Engineer: The target is a methyl-accepting chemotaxis protein from Enterobacteriaceae: KIADIISVIDGIAFQTNILALNAAVEAARAGEQGRGFAVVAGEVRNLAQRSAQAAREIKTLIEDSVGKVDVGSTLVESAGETMAEIVRA

The starting design is a 68-residue minibinder: SSIVENIEIIIKKASEIIEDIEEIIKIGDKLFGDEDIKGIATPWKRIKKDAKKLKKQFKELIELVENQ

A model of the two together, with the target as the first chain:
């Protein structure tokens, strides 16, 4: 289910953001040996934040699409009632 | 925007994240995957595991959107 997937992404992104932050701190404390890892940890944190944002944008697009389906279903229902009235007339 | 346009945008957004995840894993594995750098290899493995979970979730999202 899409809503469940978005929730899981938010949770993983939060955890990944924390792990990357902690890793970046440890990398900075390691000095020269940790410099490359600090860069990668920063990129992972950026990725985690972008993943969470992408999930929220996808959720919005899905909600918009569901709304359009709901409007169309209401219009089909209304058209069916009109057709039924025409037939009885 | 139309429902078709929304689906295309969703797939594009998810695919871009998947590509970024794959590139970051490639870079991290190249830098830290072949050598056990004391104090670094374990944090990288944990981060990599979460990144793979993210990739799996976005792939599942694409599959659901394409099949729905």
């Amino acid at each position: 289910k899409i809503a469940d997937i978005i929730s899981v992404i938010d949770g993983i992104a939060f955890q990944t953001n924390i792990l990357a932050l902690n890793a970046a701190v440890e990398a900075a404390r390691a000095g020269e040996q940790g410099r490359g890892f600090a860069v990668v940890a920063g990129e992972v944190r950026n990725l985690a934040q972008r993943s969470a944002q992408a999930a929220r944008e996808i959720k919005t697009l899905i909600e918009d699409s569901v709304g359009k389906v709901d409007v169309g279903s209401t219009l089909v229902e209304s058209a069916g009632e009109t057709m039924a009235e025409i037939v009885r007339a | 925007s139309s429902i078709v346009e929304n689906i295309e945008i969703i797939i594009k957004k998810a695919s871009e994240i998947i590509e970024d995840i794959e590139e970051i894993i490639k870079i991290g594995d190249k830098l830290f995957g072949d050598e056990d750098i004391k104090g670094i290899a374990t944090p990288w493995k944990r981060i990599k595991k979460d990144a793979k979970k993210l990739k799996k979730q976005f792939k599942e999202l694409i599959e659901l959107v394409e099949n729905q």

How does it sit?

Analyst: The structures and binding outcomes here are all computed, not measured. Two binder helices lie along the helical target. On the first, I10 and I17 cover the target's stretch from R50 to L61, while K13 and D20 form salt bridges with target E57 and R50. On the second, L54, F58 and L61 meet a hydrophobic strip including target I9, I12 and I58. Several binder residues surround target F37.

Engineer: Does the I3->L/K13->E/D50->K variant bind less well than the starting design?

Analyst: Yes, far less well, by prediction. Binder E13 replaces the salt bridge to target E57 with a like charge, a plausible penalty. K50 gives up hydrogen bonds to target Q15 and T16 for contact with I18 and N22, and L3 loses target K68.

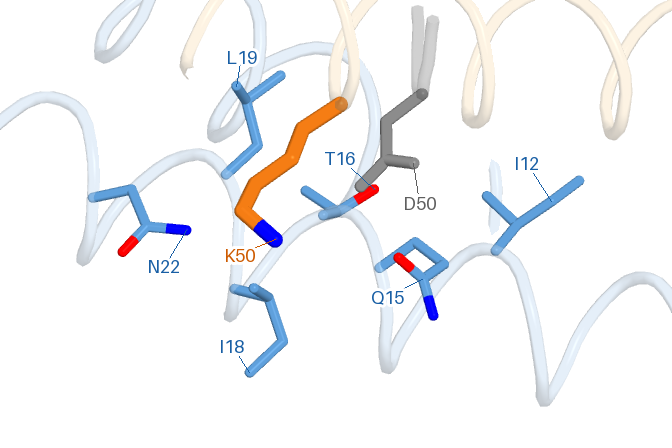
D50->K, with the old side chain gray, the new one orange, and target residues including Q15, T16, I18 and N22 blue. In every panel, a dashed line is a polar contact in that particular model; the text counts only contacts that most of the models share.

Engineer: Would I7->M/K52->L bind more weakly than the start, or more strongly?

Analyst: More strongly, the predictions say, so it becomes the incumbent. Neither original residue steadily contacts the target; M7 just grazes target S65, and L52 stays clear. Binder I47 gains target L19, but the contacts hardly explain the improvement.

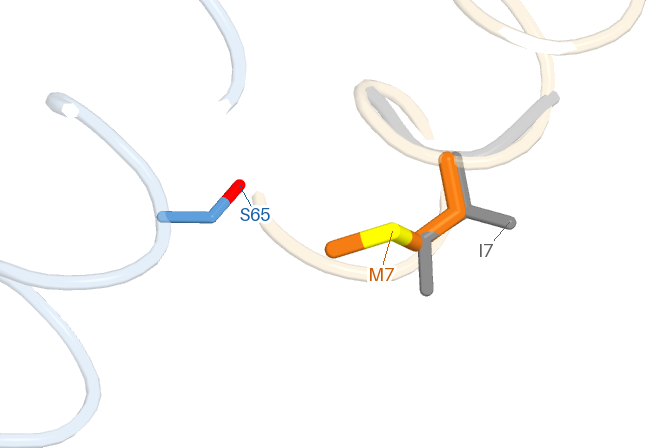
I7->M beside target S65.

Engineer: How would I3->L/D50->T/L54->W change the interaction?

Analyst: It is predicted to weaken it greatly. Binder L54 fits against target I9, I12 and S51; tryptophan leaves I9 and spreads to A13, T16, L47 and A48, perhaps too bulky for the site. T50 also loses the aspartate's hydrogen bonds, and L3 loses target K68.

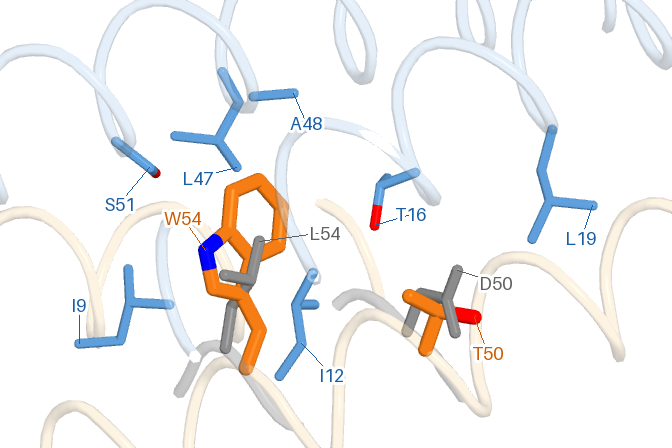
L54->W and D50->T among target residues including I12, T16, L47 and S51.

Engineer: Claim: L54->I/L61->M/L64->F binds better than the incumbent. Agree or disagree?

Analyst: Disagree; predicted binding is far worse. All three stay hydrophobic but reach less of the target: I54 loses target I9 and S51, M61 loses target I2, and F64 loses target K1 and I5. Shape seems to matter along this strip.

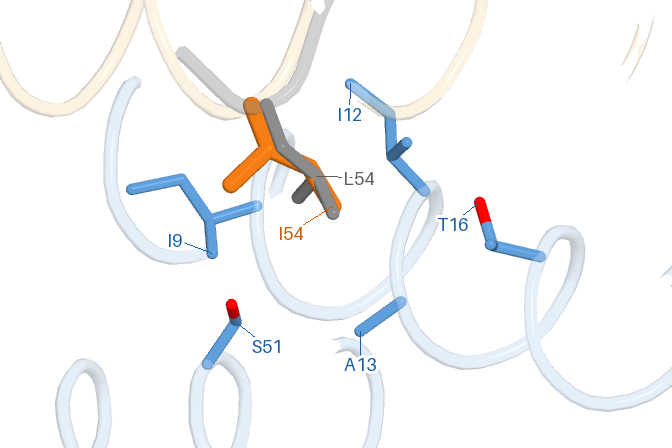
L54->I with target I9, I12, A13, T16 and S51.

Engineer: Would one anticipate N6->E/Q57->L binding less well than the incumbent?

Analyst: Yes, weaker binding is expected. Binder N6 hydrogen-bonds to the target's D64, S65 and L61 backbone. Glutamate keeps only the S65 bond and brings negative charge near D64, which may outweigh its new salt bridge to target K68. Binder L57 adds contact with target I5.

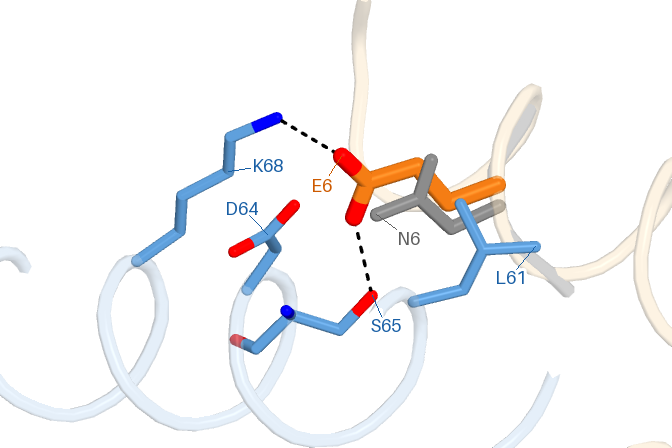
N6->E with target L61, D64, S65 and K68.

Engineer: Hypothetically, would D50->N/L61->W make binding worse or better?

Analyst: Much worse, as modelled. Binder W61 adds target I5, I6, I9 and A55 to the leucine's contacts, but binder L64 loses target I2, suggesting crowding. N50 keeps the hydrogen bond to target T16 and drops the one to Q15.

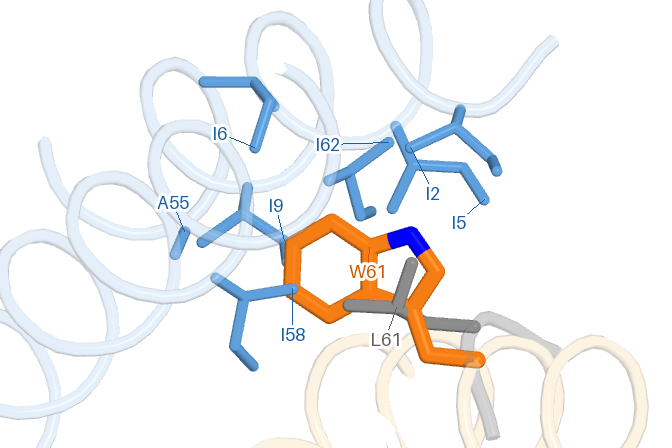
L61->W among target residues including I2, I5, I9 and I58.

Engineer: Does K13->R/L54->A bind less well than the incumbent?

Analyst: Yes, less well in the prediction. Binder R13 preserves the salt bridge to target E57, whereas A54 abandons target I9, I12 and S51. Alanine probably leaves that hydrophobic site underfilled.

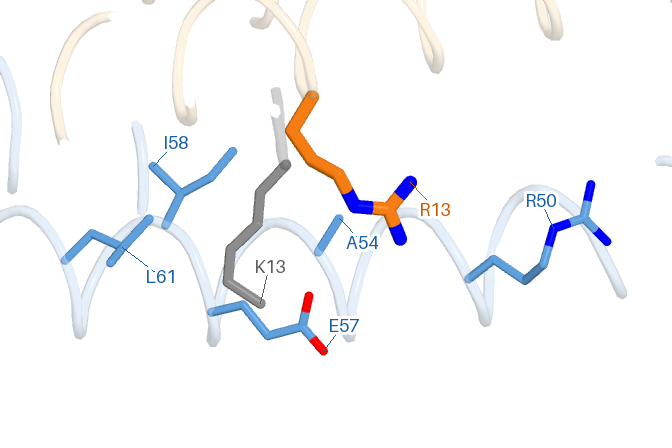
K13->R near target A54, E57, I58 and L61.

Engineer: Would P43->R/Q57->S bind more weakly or more strongly?

Analyst: More strongly, by prediction, and both changes carry forward. Binder R43 keeps the proline's contact with target F37 and adds a salt bridge to target E26. The smaller S57 trades target V8 for I5 while keeping I9, and binder E60 also reaches target I5. Either change could be responsible.

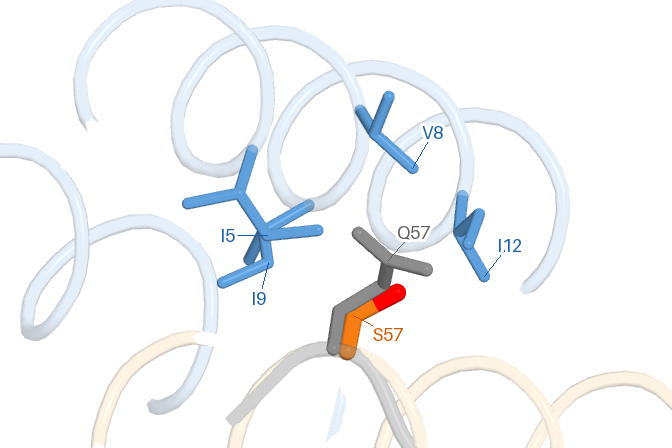
Q57->S with target I5, V8, I9 and I12.

Engineer: How would D20->E/R46->N/E66->K change the interaction?

Analyst: No real change is expected, so the incumbent stays. Binder E20 retains the salt bridge to target R50 and adds contact with L47. Binder position 46 only brushes target L19 either way, and position 66 remains off the interface.

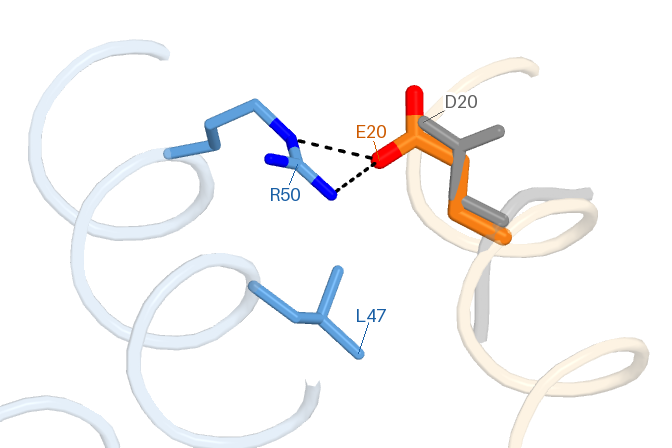
D20->E with target L47 and R50.

Engineer: Claim: I37->E/D50->S/A51->L binds better than the incumbent. Agree or disagree?

Analyst: Agree, it is predicted to bind better and becomes the incumbent. Binder L51 reaches target V44, where alanine makes no steady contact, plausibly burying more hydrophobic surface. S50 keeps the hydrogen bond to target T16 but not Q15, and E37, in the loop, largely withdraws from target Q33. This step isolates none of the three.

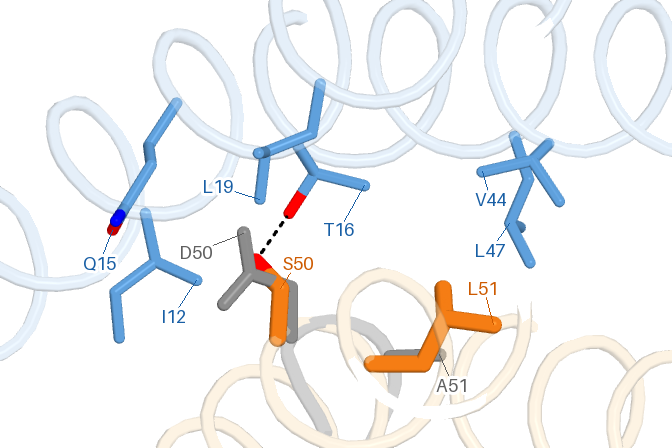
D50->S and A51->L with target residues including Q15, T16 and V44.

Engineer: Would one anticipate K13->R/I47->L binding less well?

Analyst: No, comparable binding is expected, and neither change is kept. Binder R13 still pairs with target E57. The binder's L47 adds target L19, A23 and A41, but its R43 loses target A23 and its L54 loses target I9, so gains and losses may cancel.

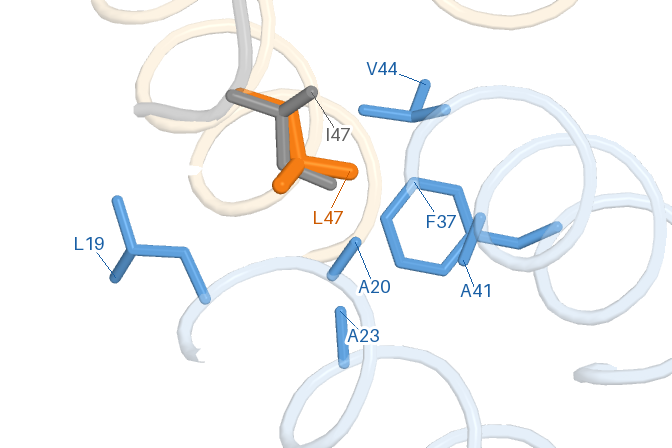
I47->L among target L19, A20, A23, F37, A41 and V44.

Engineer: Hypothetically, would I10->V/I27->F make binding worse or better?

Analyst: Neither, as modelled, so the incumbent stands. The shorter binder V10 holds target I58 and L61 but loses I62, while F27 rests against target V40, which isoleucine only skims.

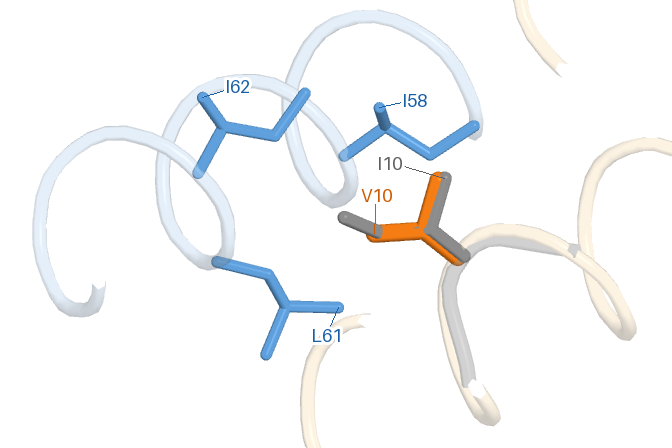
I10->V with target I58, L61 and I62.

Engineer: Does I21->F/E35->L/L61->M bind less well than the incumbent?

Analyst: Yes, predicted binding is weaker. The direct contacts don't explain it: binder F21 keeps target L47, M61 keeps target I5 and I58, and L35 settles against target Q33. The cost may be indirect, since binder S50 loses its hydrogen bond to target T16 and L54 loses target S51.

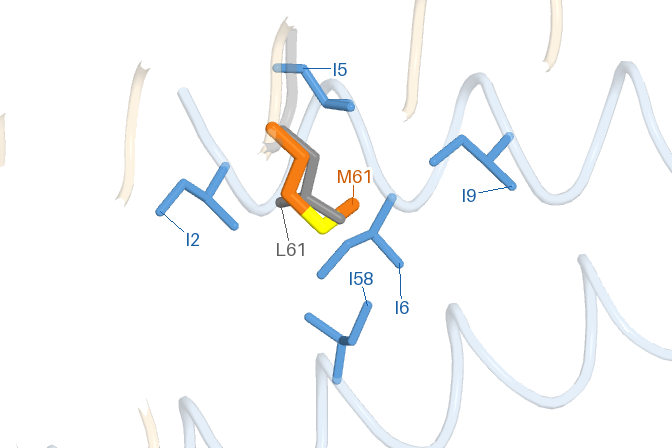
L61->M with target I2, I5, I6, I9 and I58.

Engineer: Would K13->H/L54->I bind more weakly or more strongly?

Analyst: Far more weakly, the predictions say. Binder H13, shorter and mostly neutral, loses the salt bridge to target E57. I54, branching nearer the backbone than leucine, again holds target I12 but loses I9 and S51. Both could contribute.

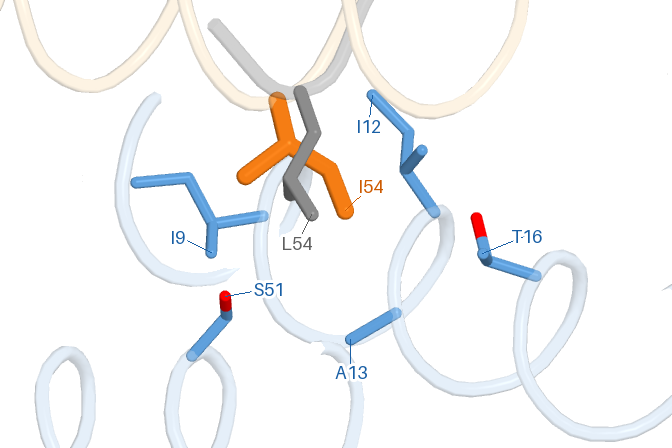
L54->I beside target I9, I12, A13, T16 and S51.

Engineer: How would S1->N/L64->M change the interaction?

Analyst: It is expected to stay about the same, and the incumbent remains. Binder N1 makes a backbone hydrogen bond to target K68 that the incumbent's serine lacks. M64 adds target I5 to K1 and I2, while binder E60 loses that same I5.

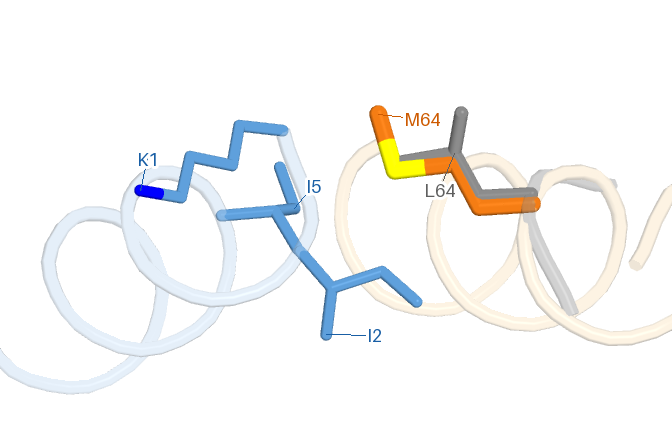
L64->M with target K1, I2 and I5.

Engineer: Claim: I17->L/D20->Y/E35->D binds better than the incumbent. Agree or disagree?

Analyst: Disagree; it is predicted to bind worse. Binder I17 sits against target L47, R50, S51 and A54, which leucine merely grazes. Y20 exchanges the salt bridge to target R50 for hydrogen bonds to E43 and N46, and D35 loses a faint contact with target Q33. The lost packing and charge pairing are plausible causes.

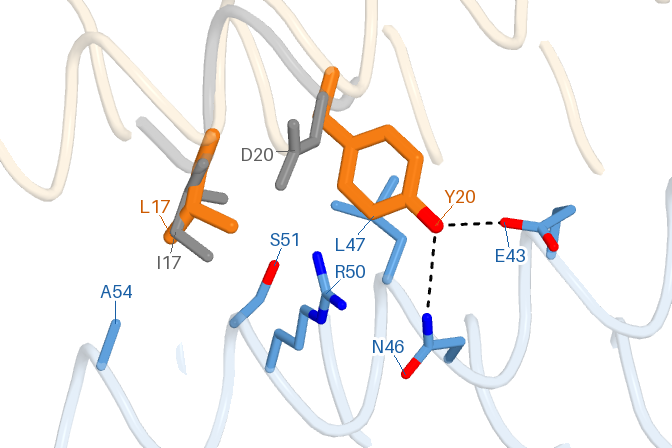
I17->L and D20->Y with target E43, N46, L47, R50, S51 and A54.

Engineer: Which design is best overall?

Analyst: The one carrying I7->M/K52->L, P43->R/Q57->S and I37->E/D50->S/A51->L. It is predicted to bind far better than the start, with a confidently modelled interface. Its sequence is: SSIVENMEIIIKKASEIIEDIEEIIKIGDKLFGDEDEKGIATRWKRIKKSLLKLKKSFKELIELVENQ

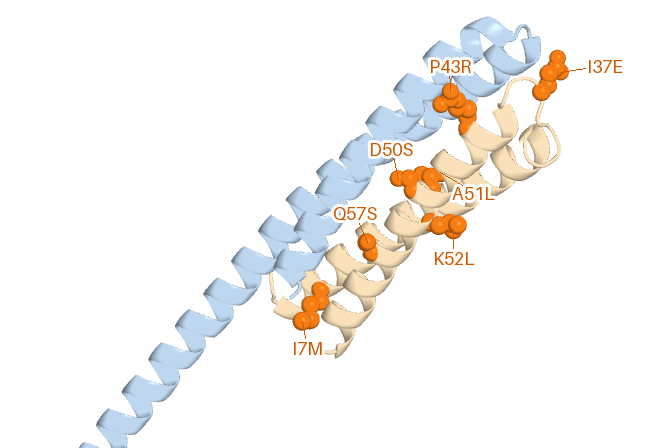
The final complex, with the target pale blue, the binder pale orange, and side chains that differ from the start as orange spheres.

Engineer: What does this target want from a binder?

Analyst: The predictions favor closely fitted hydrophobic side chains: leucine at binder 54 against target I9, I12 and S51, leucine at 61 against target I5 and I58, and isoleucine at 17. Every replacement at those positions fares worse, though always alongside other changes. The best design also covers target F37 and V44, using binder F32, I40, W44, I47 and L51.

Around that core, they favor complementary charges: lysine or arginine at binder 13 for target E57, an acid at 20 for target R50, and probably arginine at 43 for target E26. Asparagine at binder 6 and serine at 50 supply hydrogen bonds.

They disfavor acids facing target E57 or D64, tryptophan in the hydrophobic strip, and shrinking or rebranching binder L54. Touching more of the target does not by itself improve predicted binding.